Side-chain replacements in a nanobody against a bacterial CBS domain-containing protein

The target is a bacterial CBS domain-containing protein: MEHEPLLKSLMTPFPWSIALEATADEAQALMAEHNVRHLPVTDGGELVGILTDRDLKAVLARRTDNGDGLNVRDVFLSEAFVVDIDTRLADTLLEMAERHIGSVLITRKGRLAGVLTGSDACRAFGEYLNKRFPHEPGTDAA

The starting nanobody, numbered sequentially along its chain, is: DVQLVESGGGLVQPGGSLRLSCAASESPYIILMIAWYRQGPGEQRELVAVIARMGTTKYADSVKGRFTISRDNAKNMVYLLMSNLRPEDTAVYYCNRESRAPWGQGTQVTVSS

Computed backbone of the complex, before any changes:
């Protein structure tokens, strides 16, 4: 590793996003099509929130009207943990840990650039450990 | 949970001004978008103004040019400056971050003719 890893090295760049005026059905279809559980929400290109699969399913499960007229604006969360792309990765991960934050939205000049989840960080650290301390076949008894 | 508390309402003459405040409780999350709503006597609650964290704003046609929404991200405050008030602006005003979140008590604005 040449230098300290950057946010852009671990984040999902150019994430699929959904417009605030989109329907809940469009959002659910986009999540299913791209196998994602979070969609950054935008309005006029500006990041305004996040929509999670969990929250969308919870709202839909409580309705008996099959979701008619339900838009992303009715379900999304306008609160999120947001950092600029030039923020240090280590600072971001420690803040996520200290504040018990499961995902962060990453912006460049106020526009959405990526998403980093706690699962992404776990995977990256696990892969780092495997490179640093590789398991050799047949050496478990060593 | 971020709680929002409205204040700054009162009685004002037509043509007057008021500044409403929306105070957000301390939270590790950033409120990316917040809005002012109002509900007049016997009316449904309606959207008045919206502000995103980076400063993009939207206004209902009925208040354009008279109301200004602003925010102070360092203080976790959102404001609604209401100018040139009219009797039809009489309502309870609420701030909320999304329509499904619990509504606060609101703040009463009364414009007496």
């Amino acid at each position: 590793m040449e230098h300290e890893p950057l946010l852009k090295s671990l984040m999902t760049p150019f994430p699929w996003s959904i417009a605030l005026e989109a329907t809940a059905d469009e959002a659910q279809a986009l999540m299913a099509e791209h196998n994602v559980r979070h969609l950054p929400v935008t309005d006029g290109g500006e990041l305004v929130g996040i929509l999670t699969d969990r929250d969308l399913k919870a709202v839909l499960a409580r309705r008996t009207d099959n979701g008619d007229g339900l838009n992303v604006r009715d379900v999304f969360l306008s609160e999120a943990f947001v950092v600029d792309i030039d923020t240090r990765l280590a600072d971001t991960l420690l803040e996520m840990a200290e504040r018990h934050i499961g995902s962060v939205l990453i912006t460049r000049k106020g526009r959405l650039a990526g998403v980093l989840t706690g699962s992404d960080a776990c995977r990256a650290f696990g892969e780092y450990l495997n490179k640093r301390f590789p398991h050799e076949p047949g050496t478990d008894a060593a | 949970d971020v709680q929002l508390v409205e204040s700054g309402g009162g009685l004002v003459q037509p043509g007057g001004s008021l500044r409403l405040s929306c105070a957000a409780s301390e939270s590790p999350y950033i409120i990316l978008m917040i809005a002012w709503y109002r509900q007049g006597p016997g009316e449904q609650r309606e959207l008045v103004a919206v502000i995103a964290r980076m400063g993009t704003t939207k206004y209902a046609d009925s208040v354009k040019g008279r109301f200004t929404i602003s925010r102070d991200n360092a203080k976790n405050m959102v404001y609604l400056l209401m100018s040139n008030l009219r009797p039809e602006d009489t309502a309870v005003y609420y701030c909320n971050r999304e329509s499904r979140a619990p509504w606060g008590q609101g703040t009463q604005v009364t414009v007496s003719s």

All structures and binding effects described here are computed, and none has been measured.

The first candidate puts leucine in place of Ala52, serine in place of Thr56 and leucine in place of Arg97 in the nanobody. Predicted binding after these replacements is weaker. Originally, Ala52 grazes the target's Glu46 and Val48, Thr56 hydrogen-bonds to that glutamate, and Arg97 forms a salt bridge with target Glu79. Leucine cannot keep the bridge, a plausible cost, but the candidate has no reliable bound structure in which to check.

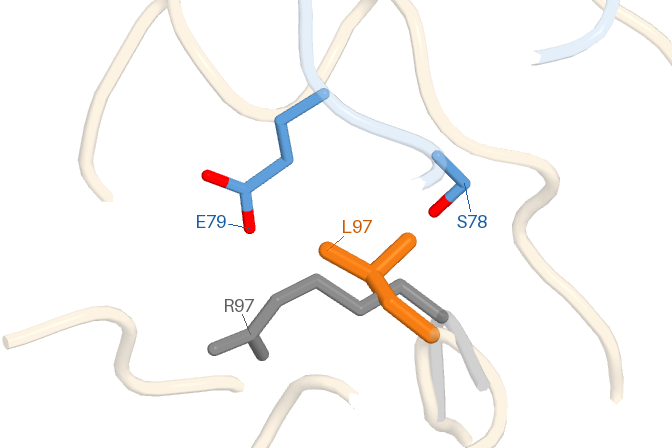
Leucine in place of Arg97 is overlaid on the earlier pose, with the old side chain gray, the new one orange and target Ser78 and Glu79 blue. Dashes in these pictures mark polar contacts in a single prediction; a bond that most other predictions lack is treated as absent in the text.

Tyrosine in place of Met54, evaluated alone, is predicted to hurt binding. The methionine lies against target Glu46 and Gly110, and its backbone hydrogen-bonds to that glutamate. With tyrosine, the nanobody's placement becomes uncertain. Perhaps the phenol fits here less well than the flexible, nonpolar methionine.

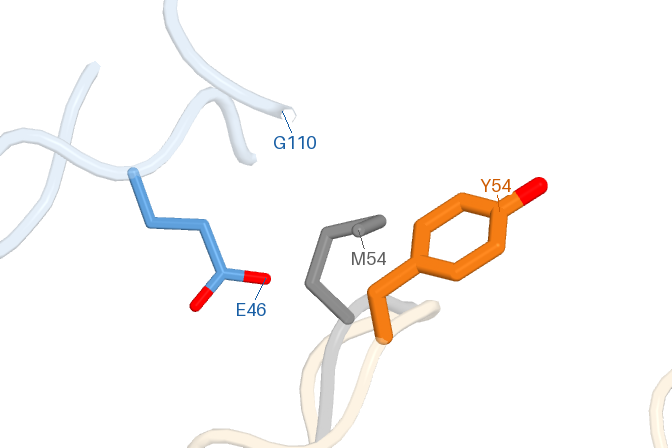
Tyrosine in place of Met54 is overlaid on the earlier pose beside target Glu46 and Gly110.

Methionine in place of Tyr29, asparagine in place of Leu32 and threonine in place of Ala52 together weaken modelled binding. In CDR1, Tyr29 rests on target Glu79, Ala80 and Ile101, while Leu32 sits against target Leu47, Val48, Gly49 and Val82. No convincing complex emerges. A polar amide seems ill suited to that greasy patch, though its effect is not isolated.

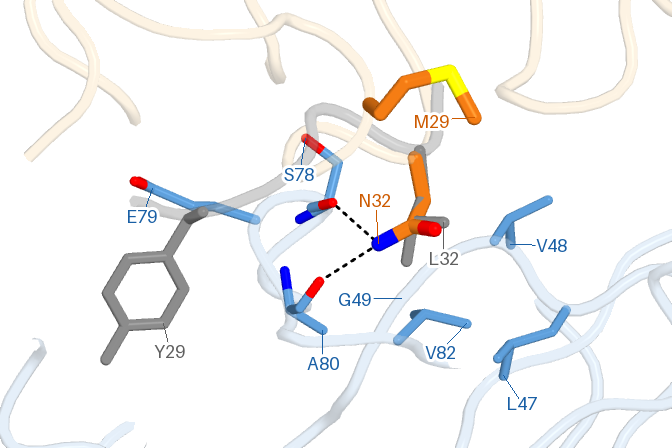
Asparagine in place of Leu32 and methionine in place of Tyr29 appear with target Leu47, Val48, Glu79, Ala80 and Val82.

With valine in place of Ile30, serine in place of Met33 and tyrosine in place of Met54, predicted binding falls below the best design so far, still the starting nanobody. The binding geometry is unresolved. Valine could in principle keep Ile30's backbone hydrogen bond to target Ala80, but serine is probably too small and polar to cover target Leu20, Val48 and Phe76 as Met33 does. The tyrosine is already unfavorable alone.

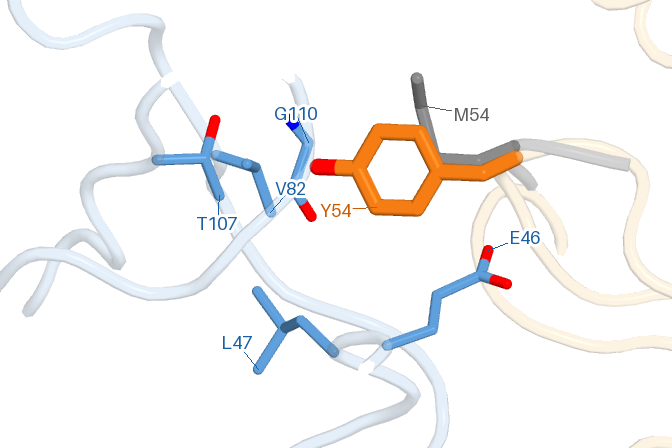
Tyrosine in place of Met54 is superimposed on the earlier pose near target Glu46, Leu47, Val82, Thr107 and Gly110.

Computed binding is weaker with alanine in place of Ser27, glutamine in place of Tyr29 and aspartate in place of Ser99. Ser27 has no persistent contact, and Ser99 only brushes target Asp74. Losing the Tyr29 ring and setting one carboxylate near another are both possible causes, but there is no dependable pose to distinguish them.

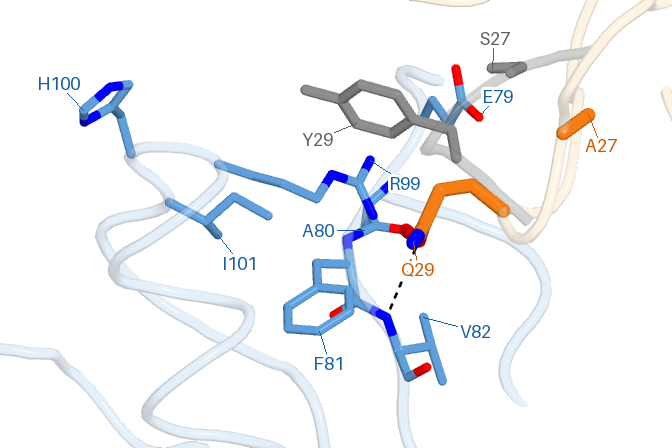
Glutamine in place of Tyr29 and alanine in place of Ser27 are shown with target Glu79, Ala80, Phe81, Arg99 and Ile101.

The next candidate combines valine in place of Leu32, proline in place of Arg53 and glutamate in place of Gly55, which hurts predicted binding. The complex is poorly defined. Valine has less reach than leucine toward the target's hydrophobic patch. Arg53 and Gly55 only skim target Glu46, but their replacements make CDR2 more negative beside that acid and may distort the loop.

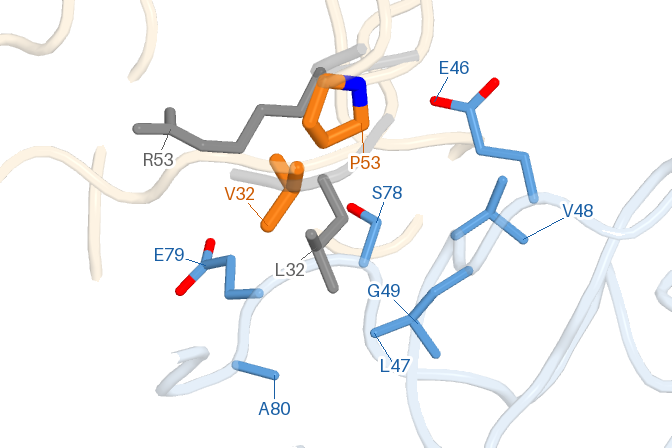
Valine in place of Leu32 and proline in place of Arg53 are overlaid on the earlier pose with target Glu46, Leu47, Val48 and Ser78.

Lysine in place of Pro28, histidine in place of Ala52 and tyrosine in place of Glu98 strengthen predicted binding. Where the proline simply leans on target Arg99, Lys28 also hydrogen-bonds to its backbone and reaches target Ile101. His52 hydrogen-bonds to target Asp43 and Glu46, which alanine's methyl group cannot do, and rests against target Val48. Glu98 lies on target Phe76 and Leu77, whereas Tyr98 spans target Leu20, Arg73 and Phe76, a surface that probably suits a ring better than a carboxylate.

Elsewhere, the nanobody's Ser99 gains a hydrogen bond to the target backbone, its Arg97 and Arg100 each lose a hydrogen bond, and its Tyr29 leaves target Ile101. No single replacement can take the credit, and all three are carried forward.

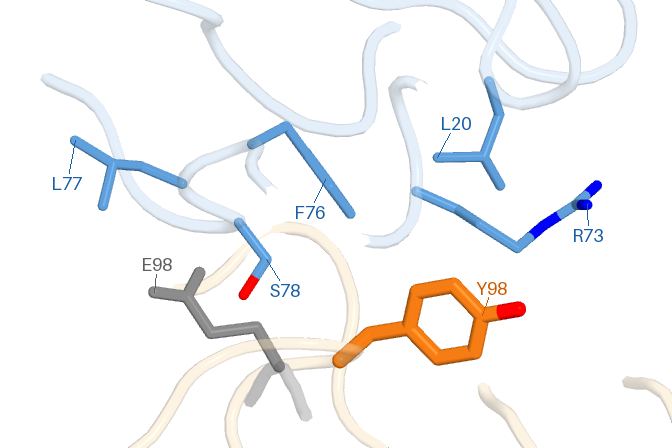
Tyrosine in place of Glu98 is shown with target Leu20, Arg73, Phe76, Leu77 and Ser78.

Adding tyrosine in place of Ile30, tryptophan in place of Met54 and lysine in place of Arg100 puts computed binding above the best design so far. Tyr30 keeps the backbone bond to target Ala80 and extends the packing from target Val82 to Phe81. Trp54 gives up methionine's contacts with target Glu46 but spreads across target Leu47, Val82, Thr107, Lys109 and Gly110. The broader, less polar indole may suit this surface better than tyrosine does, although the surrounding design has also changed.

Lys100 loses the salt bridge that arginine makes with target Asp55 in the preceding design and makes only light contact. The nanobody's Ser99 loses its new contacts, while Tyr29 regains target Ile101. Added aromatic packing plausibly outweighs the losses, and the three replacements are kept together.

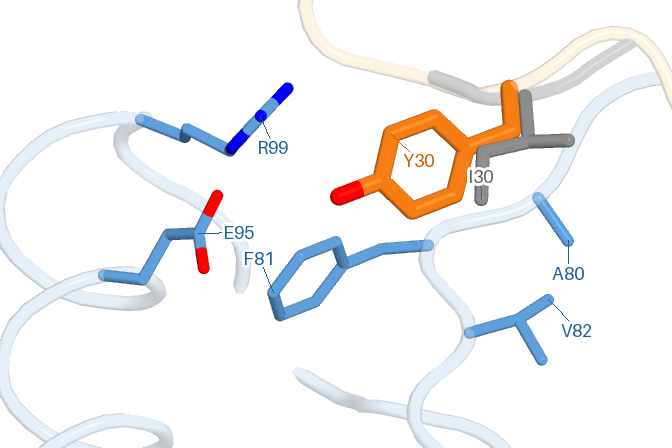
Tyrosine in place of Ile30 appears with target Ala80, Phe81, Val82, Glu95 and Arg99.

With isoleucine in place of Met33, predicted binding is stronger. Isoleucine retains target Val48 and Phe76 but no longer reaches target Leu20, so its own contacts do not explain the gain. The compact, branched side chain may help its neighbors settle: nanobody Val2 now meets target Glu79, and Trp54 touches target Glu46 and trades packing against target Leu47 for a hydrogen bond to its backbone. Ile33 is carried forward.

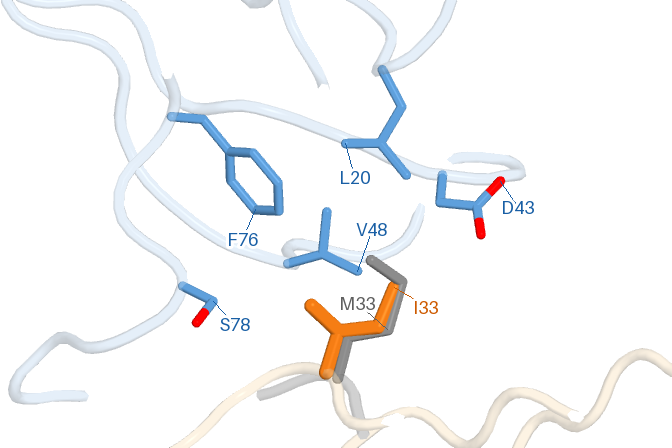
Isoleucine in place of Met33 is shown with target Leu20, Asp43, Val48, Phe76 and Ser78.

Aspartate in place of Tyr29, valine in place of Leu32 and proline in place of Arg97 are evaluated together and badly hurt modelled binding. No reliable docking remains. Tyr29 by now covers target Glu79, Ala80, Phe81 and Ile101. Aspartate would put a negative charge beside that glutamate just as proline removes its salt-bridge partner, which may compound the shortening of Leu32.

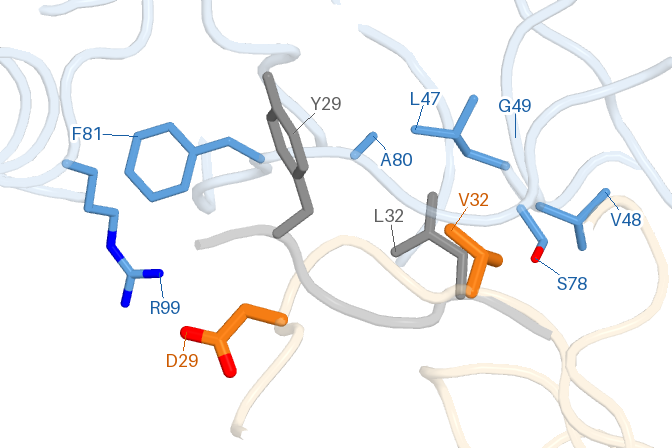
Valine in place of Leu32 and aspartate in place of Tyr29 are laid onto the earlier pose with target Leu47, Val48, Ala80 and Phe81.

Tyrosine in place of Ile33, glutamate in place of Thr56 and glutamate in place of Tyr98 greatly weaken predicted binding. The bound arrangement is uncertain, but each could contribute. Tyrosine may crowd the space by target Val48 and Phe76, and Glu56 swaps a hydrogen-bond donor to target Glu46 for a like charge. Glu98 gives up the ring and its current hydrogen bond to target Arg73.

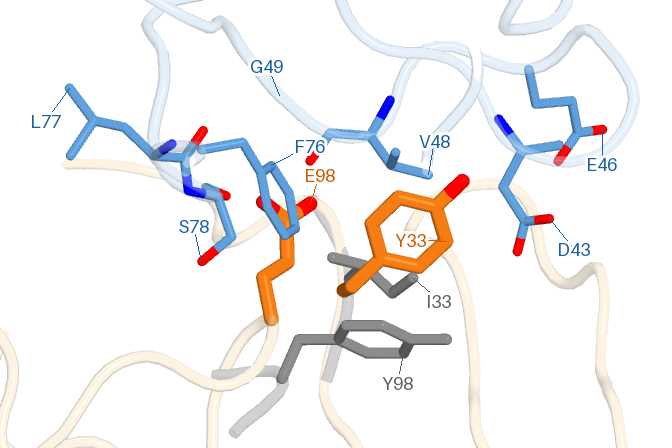
Tyrosine in place of Ile33 and glutamate in place of Tyr98 are overlaid on the earlier pose with target Asp43, Glu46, Val48 and Phe76.

Glycine in place of Ser27, alanine in place of Leu32 and proline in place of Lys100 leave computed binding far below the best design so far. In that design, Lys100 hydrogen-bonds to the backbone of target Asp74 and Phe76. Proline has no donor to offer, and alanine would leave much of Leu32's hydrophobic patch uncovered. Without a trustworthy complex, both explanations remain inferences.

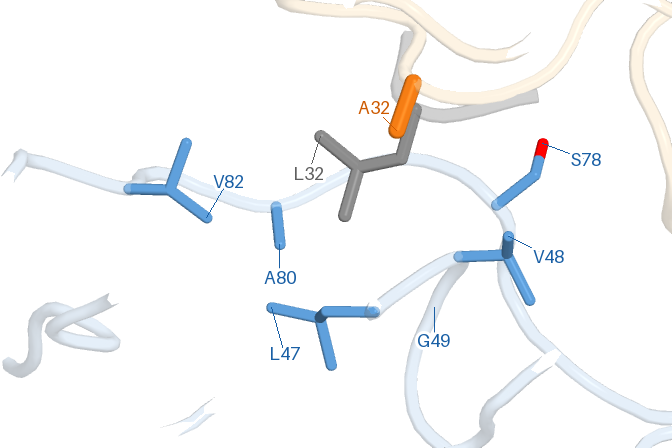
Alanine in place of Leu32 is superimposed on the earlier pose near target Leu47, Val48, Ser78 and Val82.

Predicted binding is weaker with isoleucine in place of Tyr98. Isoleucine still touches target Phe76 but loses target Leu20 and Arg73, including the hydrogen bond. The nanobody's Trp54 also loses its bond to the backbone of target Leu47. Hydrophobicity alone seems insufficient at position 98, where tyrosine offers both a broad face and a polar tip.

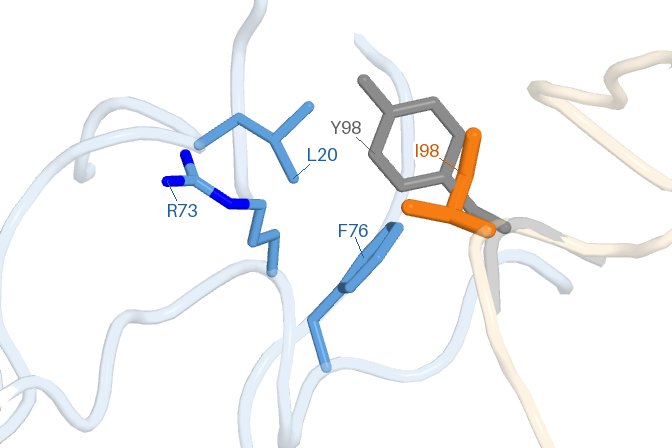
Isoleucine in place of Tyr98 appears with target Leu20, Arg73 and Phe76.

Asparagine in place of Ile33, evaluated alone, severely hurts predicted binding. The nanobody adopts a different pose, with Asn33 hydrogen-bonding to the backbone of target Arg73, Asp74 and Phe76. These bonds apparently cannot compensate for losing the original arrangement, in which isoleucine nestles against target Val48 and Phe76.

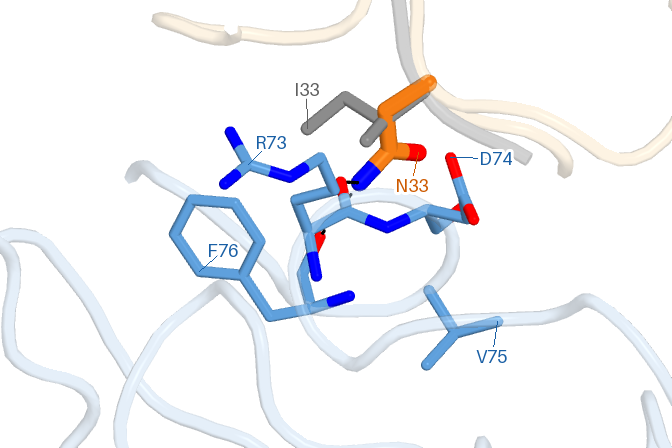
Asparagine in place of Ile33 is shown with target Arg73, Asp74, Val75 and Phe76, with the old binder laid onto the new pose.

Phenylalanine in place of Tyr29, tyrosine in place of Ile31 and valine in place of Leu32 sharply weaken modelled binding. No clear binding mode survives. Position 29 loses only a hydroxyl, position 32 shortens, and a bulky ring arrives where Ile31 just grazes target Ser78 and Glu79. This stretch may need a precise fit, though the individual effects cannot be separated.

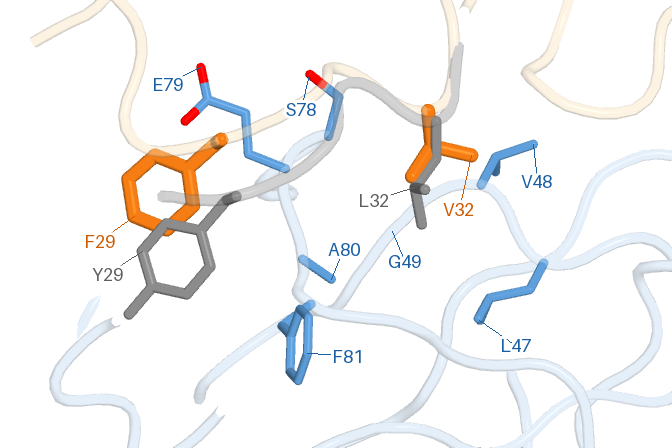
Valine in place of Leu32 and phenylalanine in place of Tyr29 are overlaid on the earlier pose with target Leu47, Val48, Glu79 and Phe81.

Asparagine in place of Tyr29, phenylalanine in place of Leu32 and glycine in place of Ile33 put expected binding far below the best design so far. The nanobody cannot be placed with confidence. Asparagine and glycine would strip away packing against target Phe81, Ile101, Val48 and Phe76, and phenylalanine may be too bulky for leucine's site.

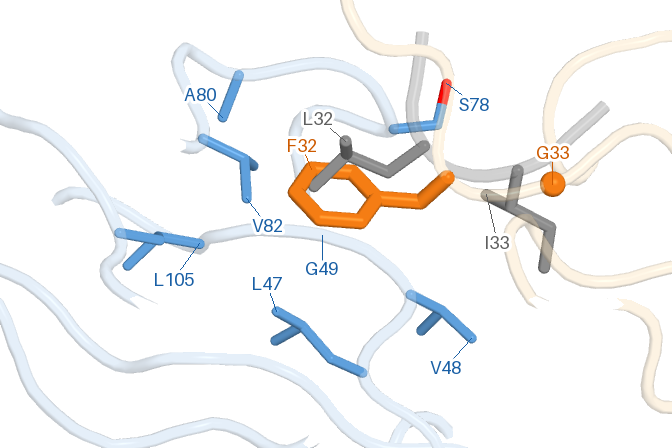
Phenylalanine in place of Leu32 and glycine in place of Ile33 appear with target Leu47, Val48, Val82 and Leu105.

With glutamine in place of Lys100, computed binding is much weaker. Lysine lies along target Phe76 and bonds to the backbone there and at target Asp74, whereas glutamine yields no settled pose. Glutamine can also donate hydrogen bonds, and arginine serves in earlier designs, so positive charge or reach may be what matters.

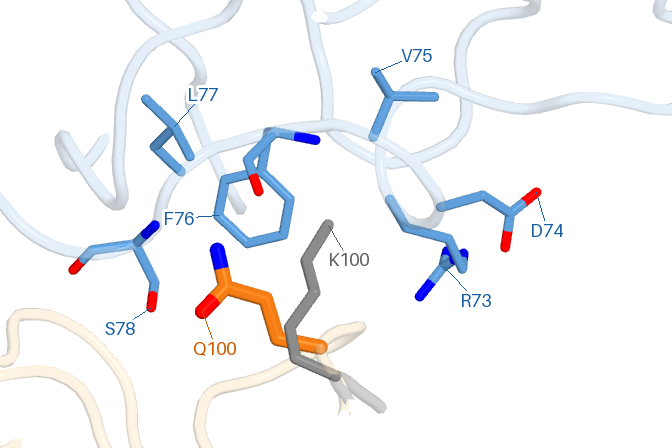
Glutamine in place of Lys100 is laid onto the earlier pose beside target Arg73 through Ser78.

Leucine in place of Tyr29, evaluated by itself, greatly hurts predicted binding. The interface is no longer well defined. Although hydrophobic, leucine probably cannot span target Glu79, Ala80, Phe81 and Ile101 as the longer, flat tyrosine does.

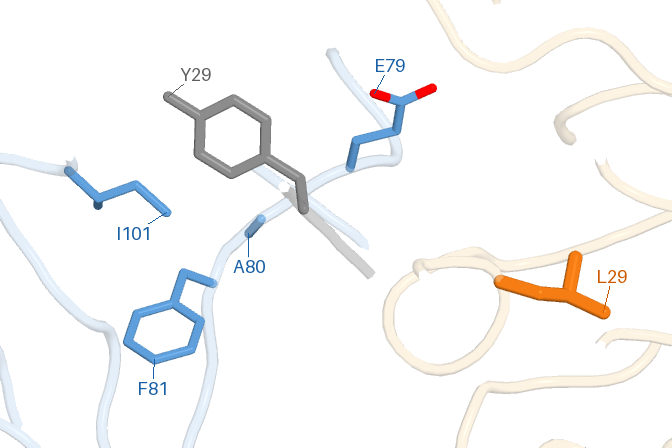
Leucine in place of Tyr29 is overlaid on the earlier pose with target Glu79, Ala80, Phe81 and Ile101.

The best design overall carries Lys28, Tyr30, Ile33, His52, Trp54, Tyr98 and Lys100. Its interface is modelled with confidence, and its predicted binding is far better than the starting nanobody's. Its sequence is: DVQLVESGGGLVQPGGSLRLSCAASESKYYILIIAWYRQGPGEQRELVAVIHRWGTTKYADSVKGRFTISRDNAKNMVYLLMSNLRPEDTAVYYCNRYSKAPWGQGTQVTVSS

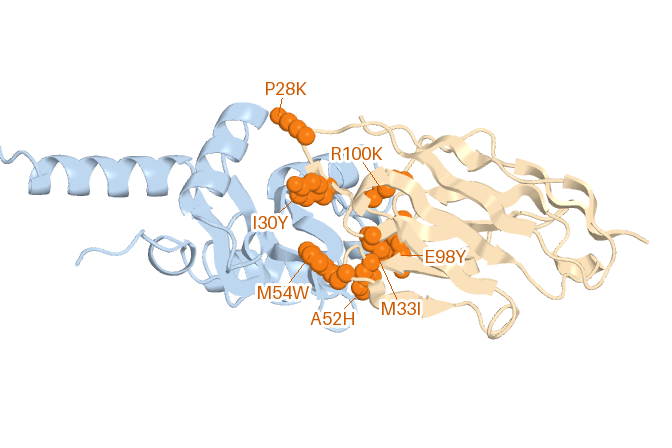
The whole final complex shows the target in pale blue and the nanobody in pale orange, with side chains that differ from the start as orange spheres.

The predictions favor a CDR1 that pairs its backbone with target Ser78 and Ala80 and covers the adjacent hydrophobic surface with Tyr29, Tyr30, Leu32 and Ile33. Single replacements support tyrosine at 29 and a compact hydrophobe at 33. Every candidate that replaces Leu32 fares worse, though always alongside other changes. In CDR2, the favored design meets target Asp43 and Glu46 with the hydrogen-bond donors His52 and Thr56 and the positive Lys58, and lays Trp54 across the neighboring surface, although the evidence for His52 and Trp54, as for Lys28 and Tyr30, comes only from combinations.

In CDR3, the predictions favor keeping Arg97 opposite target Glu79, tyrosine at 98 over target Leu20, Arg73 and Phe76, and a long, positive side chain at 100. They argue against polar residues on the hydrophobic patches, aliphatic substitutes for Tyr29 or Tyr98, a neutral residue at 100 and, more tentatively, new acids facing the target's own carboxylates.